# Side-chain replacements in a minibinder against a bacterial phosphatase-domain protein

The target was a bacterial tyrosine specific protein phosphatases domain-containing protein.

Target sequence: MLSRLGWLLLALGLTSLMAPSRLLAQENKIMEPGTTYHGIRDYREVMPGVLYRGGANNGRGPLRKEQLEALCEAGFGTAVYLYRTGFAGPSTVQCSKGSLRYTTEGWEGKGRAAVDQQIYDIIQTKDKPIFIHCWNGIHATGAVAATALMQFCNISPQEAVAYWKVGIAPRVQYPSVIRSIESFQRNPELQLTPEQQKQFCPQFQPAMQSRR

Starting minibinder: MSKREEILKIFNEEMKKLMEKEKKALEKIKKSDDPEKLIKEFIKEIKKTYKKTMKRLKKISNDEELLEEIKMQFIDLYEDFIFEALKILKEKEK

Co-folded model of the target and the binder:
């Protein structure tokens, strides 16, 4: 009788009283607080030197040219919008550091696998880092980041869900997204060496104040 | 046109309309003596638009990855609306 579209669109889970308690000290190494970078919301590191994440200006749609130029000047070579709807097509911007390619992939399924392939290729060729984003930088982007950590950094499904939940608190924790993360299967062809993991995986990084 | 192009056209038109309505709704909520009523009304508008849009799109295609992507975009919109609306309510309590 009651609309169950509301289950999808509910504003539940306003409190963090239960969810993040067990991993907070460990998760500080995996999840840093987001900042605003040239109007990109919730900009943050996932895998140092390789994978970064965020939202879009005003929360909706692809990045503007100015934001892409700022990412290019920051040293990024690739930006991926995680929604294929509303995307005008691949483009390239130029800056003093070279160029940045802006593309789209879906946040789930084949798109997620394509993002993982790009991350792998960047690591193997020592290319410029990749930036991934959706609208608010939280739900879809957080899921892709969580499964990238499963793929490359040996984070368990439980740790990946915890990573995602910390990033979305106090927002609603959608069971369908949790199931998407838990069902993710690592591609053995995209396996990093232990040395690459030590270099690029957040759990092996020194504390914030000693990272310079 | 291709089914994917038709899906994208329908979605983009409906989402653009919804975002324009959202902008106006937030301005009215800021000025309202009963902002919670207006918030509830716009949540209903989001749900209505979501149901209408998904019903139309499912008649055209069974591309589940694209449909789940569109669903996530409605989630993003809803979550951002709620966040902004709650900020407005907190500011009004000052």
């Amino acid at each position: 009788m009651l609309s169950r579209l509301g289950w999808l669109l509910l504003a539940l889970g306003l409190t963090s009283l239960m969810a993040p308690s067990r991993l907070l000290a460990q998760e500080n190494k995996i999840m840093e607080p987001g900042t605003t970078y040239h109007g990109i919301r919730d900009y943050r590191e996932v895998m140092p030197g390789v994978l970064y994440r965020g939202g879009a200006n005003n929360g909706r749609g692809p990045l503007r040219k100015e934001q892409l130029e700022a990412l290019c000047e920051a040293g990024f070579g690739t930006a991926v919008y995680l929604y294929r709807t509303g995307f005008a097509g691949p483009s390239t911007v130029q800056c003093s550091k070279g160029s940045l390619r802006y593309t789209t992939e879906g946040w789930e399924g084949k798109g997620r696998a394509a993002v993982d392939q790009q991350i792998y290729d960047i690591i193997q060729t020592k290319d410029k880092p990749i930036f991934i984003h959706c609208w608010n930088g939280i739900h879809a982007t957080g899921a892709v980041a969580a499964t990238a950590l499963m793929q490359f950094c040996n984070i368990s499904p439980q740790e990946a869900v915890a990573y995602w939940k910390v990033g979305i608190a106090p927002r609603v924790q959608y069971p369908s997204v949790i199931r998407s993360i838990e069902s993710f299967q690592r591609n053995p062809e995209l396996q990093l060496t232990p040395e690459q993991q030590k270099q690029f995986c957040p759990q092996f990084q020194p504390a914030m104040q000693s990272r310079r | 046109m291709s089914k994917r192009e038709e899906i994208l056209k329908i979605f983009n038109e409906e989402m653009k309309k919804l975002m324009e309505k959202e902008k106006k709704a937030l301005e009215k909520i800021k000025k309202s003596d009963d902002p919670e009523k207006l918030i509830k009304e716009f949540i209903k508008e989001i749900k209505k638009t979501y149901k209408k849009t998904m019903k139309r799109l499912k008649k055209i295609s069974n591309d589940e990855e694209l449909l789940e992507e569109i669903k996530m975009q409605f989630i993003d919109l809803y979550e951002d609306f709620i966040f902004e609306a709650l900020k407005i309510l907190k500011e009004k309590e000052k």

All structures and effects described here were predicted by computer, and none was measured in an experiment.

1. Q73->G, in the binder's third helix, was computed to be strongly unfavorable. The glutamine had rested against target Y83 and W135 and hydrogen-bonded to target T85. Glycine, with no side chain, lost the bond and hardly reached either ring, and new contacts elsewhere apparently could not compensate. The starting sequence remained the working design.

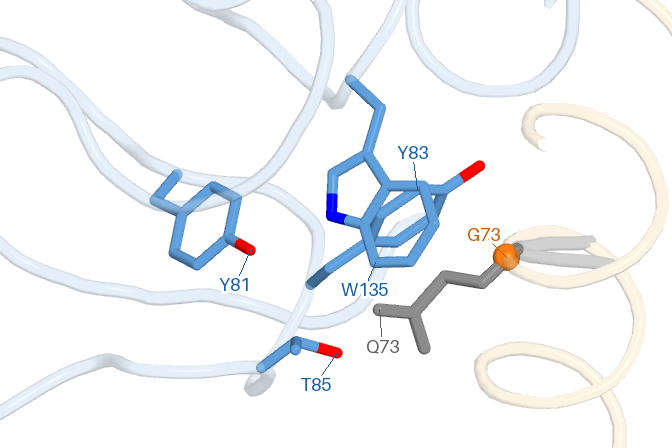
Q73->G near target Y83, T85 and W135, with the old side chain in gray, the new residue in orange and target residues in blue. Each close-up shows one of several predicted models, with close polar atoms joined by dashes; only those that persist from model to model count as bonds in the text.

2. With E65->H, also in the third helix, computed binding went down. Glutamate had lain against target G109 and K110, hydrogen-bonding to the K110 backbone, whereas histidine only grazed target E108. Losing that attachment probably explained the decline, and E65 stayed.

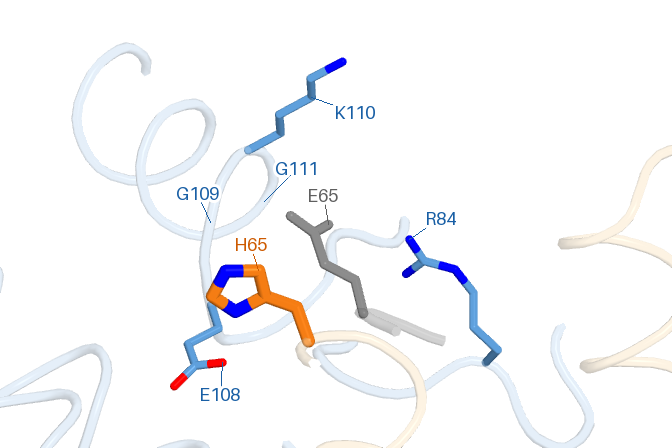
E65->H beside target E108, G109 and K110.

3. D80->Y, farther along that helix, left predicted binding about the same. Salt bridges to target R41, R60 and R171 gave way to tyrosine packing against R60, and the binder shifted. An aromatic ring can pair well with arginine, which may have offset the lost charge pairs. The replacement was not kept.

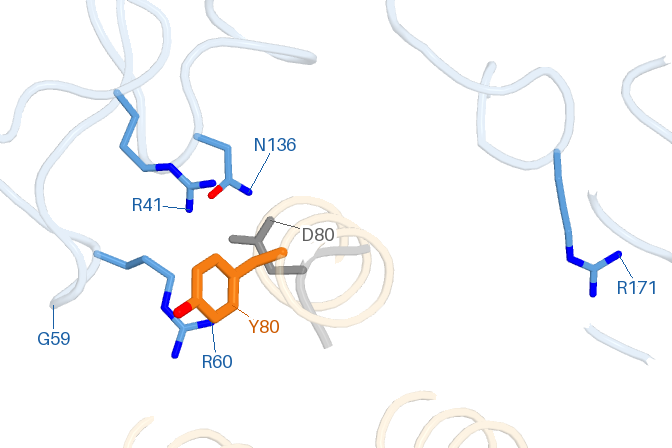
D80->Y among target R41, R60 and R171.

4. The predicted effect of Y78->E in the third helix was neutral. Both side chains merely brushed target Y174. The binder moved, gaining a hydrogen bond from its K71 to target S176 while losing one from its E79 to target Y174, so the changes may have balanced. Y78 was retained.

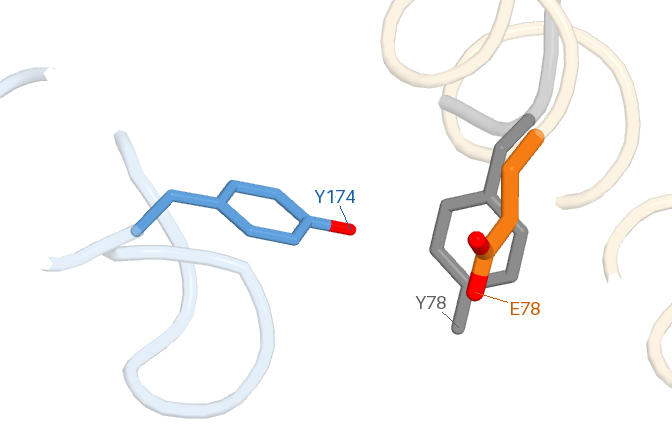
Y78->E near target Y174, with the old binder superimposed on the new pose.

5. N12->H, in the first helix, made no clear difference to computed binding and was set aside. Although the pose changed, histidine skimmed target T85 and G86 just as asparagine had, suggesting that neither contributed much from this edge of the interface.

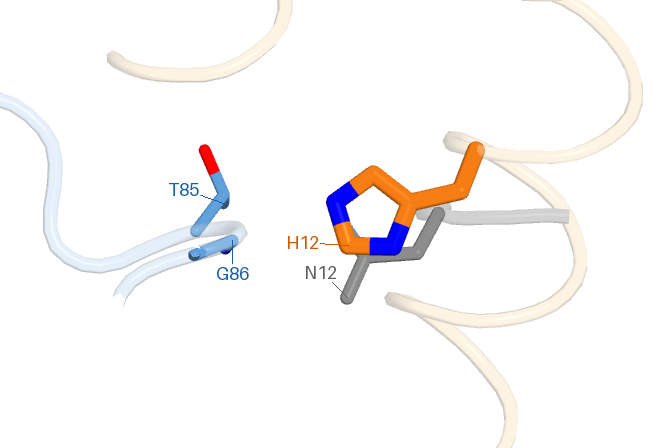
N12->H next to target T85 and G86.

6. E69->D, in the third helix, gave a better predicted binder. Glutamate had touched target R84 and W107 and formed a salt bridge with R84. Aspartate, one carbon shorter, preserved a hydrogen bond to the R84 backbone but leaned on target Y83 instead. As the binder resettled, its E68 gained a backbone hydrogen bond with target W107 and its D76 met target N136. The shorter acid may have let the helix fit more snugly. This became the working design.

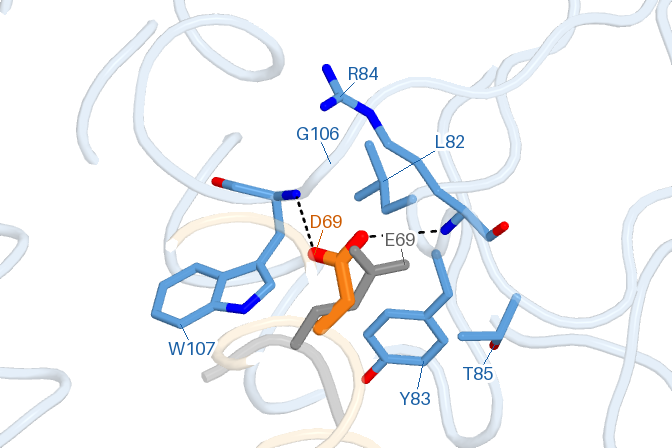
E69->D with target Y83, R84 and W107.

7. Computed binding held steady with M19->E in the first helix. Methionine's packing against target R60 was exchanged for a salt bridge to the same residue. Arginine offers both a hydrocarbon stem and a charged tip, and engaging either seemed similarly useful here. M19 stayed.

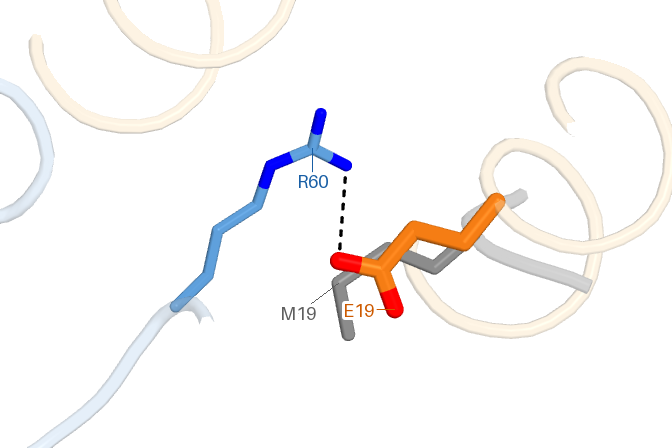
M19->E beside target R60.

8. For E79->K in the third helix, the predicted effect was strongly negative. Glutamate had made a salt bridge with target R171 and a hydrogen bond with target Y174. Lysine made neither, lying against target I138 and H139 in a shifted pose that also broke the bond from binder D69 to the target R84 backbone. Losing the acid's partners, perhaps compounded by repulsion from R171, was the likely cause. The replacement was dropped.

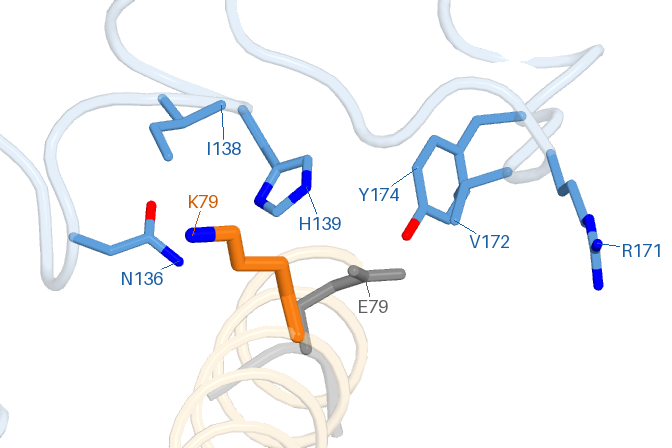
E79->K among target I138, H139, R171 and Y174.

9. E36->Q, in the second helix, was computed to be neutral and was not adopted. Glutamate had formed a salt bridge with the target's R4, outside the main site, while glutamine found no lasting partner. That outlying charge pair evidently mattered little.

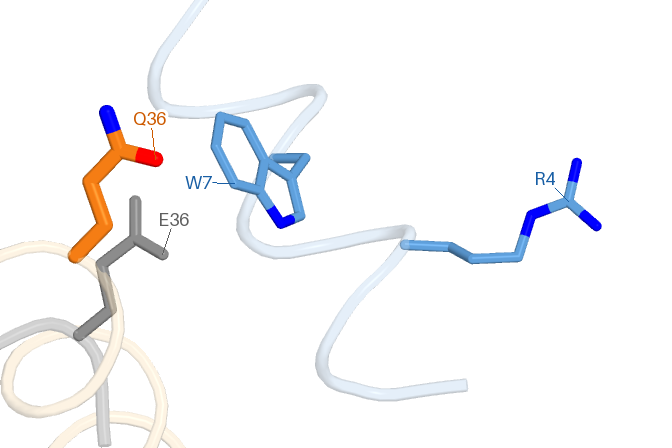
E36->Q near target R4 and W7.

10. K44->R, also in the second helix, produced a comparable predicted binder. The positive charge was conserved, and neither side chain engaged the target consistently, which fitted the lack of effect. The working design kept K44.

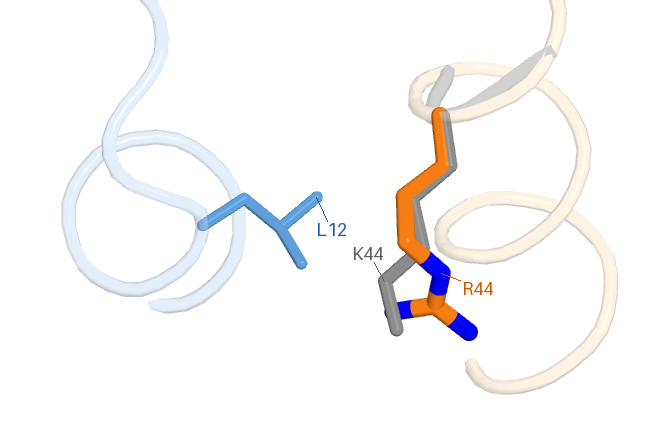
K44->R and target L12, with the old binder overlaid on the new pose.

11. Computed binding went down sharply with D69->R. Aspartate had contacted target Y83 and the backbone of target R84, but the arginine variant could not be placed reliably on the target, leaving its contacts unknown. A long, positive side chain plausibly suited the space beside R84 far less than either acid. D69 was retained.

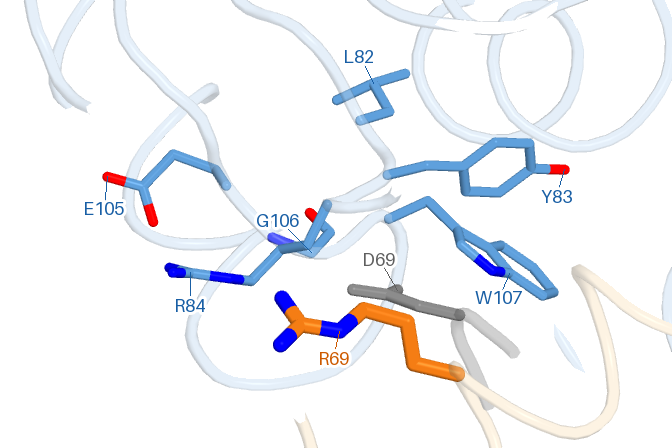
D69->R with target Y83, R84 and W107.

12. F11->E, in the first helix, was computed to be favorable. Glutamate sat against target T85 as phenylalanine had, so the local contact did not explain the gain. Elsewhere, binder M72 added a backbone hydrogen bond with target Y83 and packing against target V177, and binder D76 bonded to the backbone of target W135. The benefit may therefore have been indirect. E11 joined D69 in the working design.

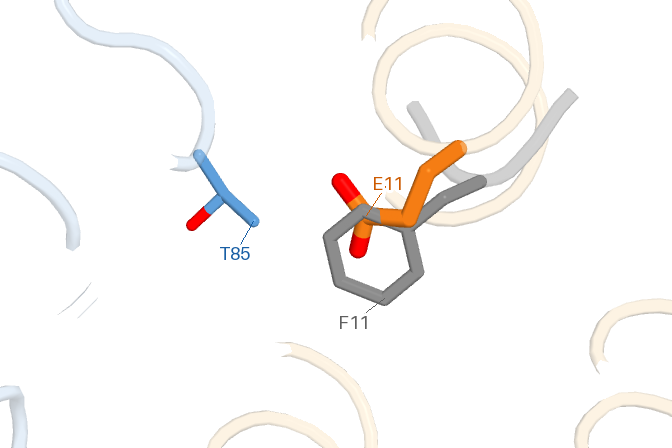
F11->E beside target T85.

13. D76->F, in the third helix, made a much poorer predicted binder and was discarded. Aspartate had been hydrogen-bonded to target Y83, W135 and N136 through a mix of side-chain and backbone groups. Phenylalanine instead lay against target W107, H139 and Y174, and in the altered pose binder L8 and E11 left target T85. Nonpolar bulk apparently could not substitute for the compact polar network.

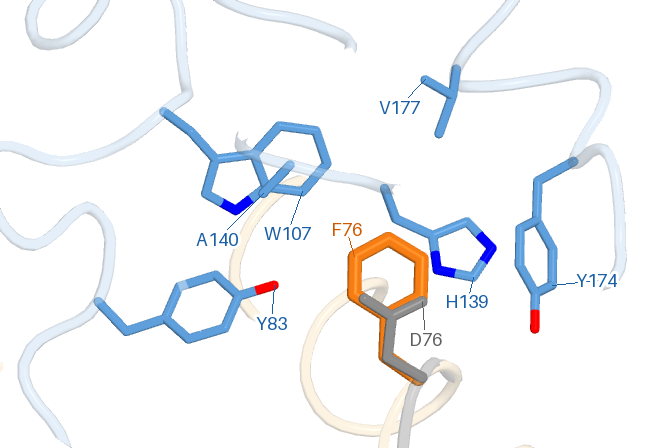
D76->F among target Y83, W107, H139 and Y174, with the old binder superimposed on the new pose.

14. The predicted effect of E22->K in the first helix was negative. Glutamate's salt bridge to target R60 disappeared, lysine made no stable contact in its place, and the binder shifted. A positive charge probably sat poorly near that arginine, and E22 was kept.

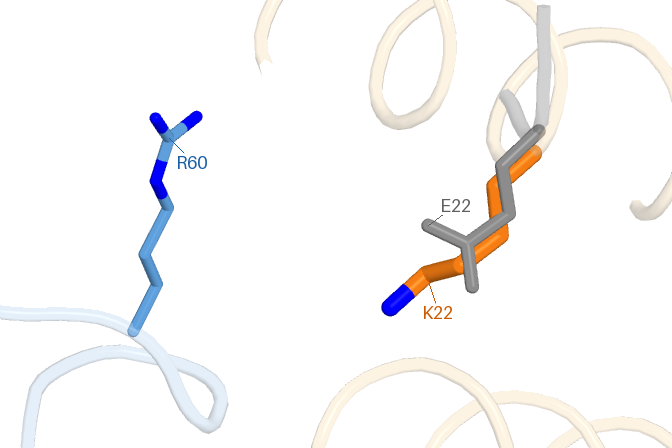
E22->K near target R60.

15. E79->L was computed to be highly unfavorable and was not carried forward. Leucine still touched target H139 but gave up glutamate's packing and hydrogen bonds with target R171 and Y174, and the pose moved. Since uncharged leucine, like lysine, caused a large drop, losing glutamate's interactions seemed a better shared explanation than charge repulsion alone.

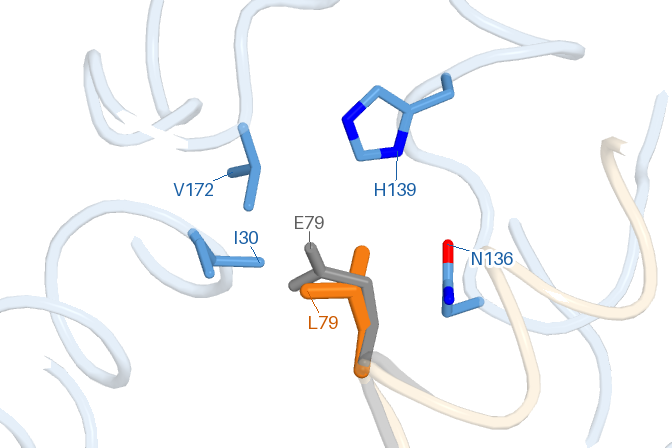
E79->L near target N136, H139 and V172, with the old binder overlaid on the new pose.

The best design overall carried F11->E/E69->D. It was a far better predicted binder than the start, and its interface was modelled with confidence.

Final sequence: MSKREEILKIENEEMKKLMEKEKKALEKIKKSDDPEKLIKEFIKEIKKTYKKTMKRLKKISNDEELLEDIKMQFIDLYEDFIFEALKILKEKEK

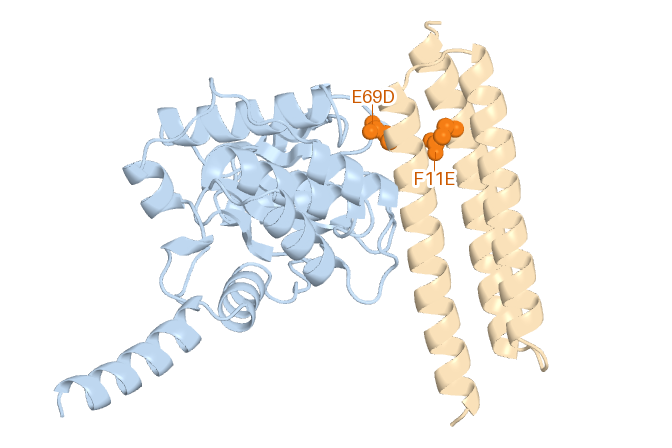
The final complex, with the target in pale blue, the binder in pale orange and the side chains from F11->E/E69->D as orange spheres.

For this target, the predictions favored an interface carried by the binder's third helix. They preferred glutamine at 73 against target Y83, T85 and W135, aspartate at 76 bonding to target Y83 and W135, and glutamate at 79 reaching target R171 and Y174. Binder position 69 did best with a short acid by the target R84 backbone, and 65 with glutamate by target K110. Binder M72 supplied nonpolar packing against the target's rings, though it was never varied.

On the first helix, the predictions favored glutamate at 22, paired with target R60, and glutamate over phenylalanine at 11. Binder positions 12, 19, 36, 44, 78 and 80 each tolerated the one replacement tried, so not every salt bridge was needed. The predictions argued against positive charge at 22, 69 or 79, nonpolar substitutes for the acids at 76 and 79, histidine at 65, and removal of the side chain at 73.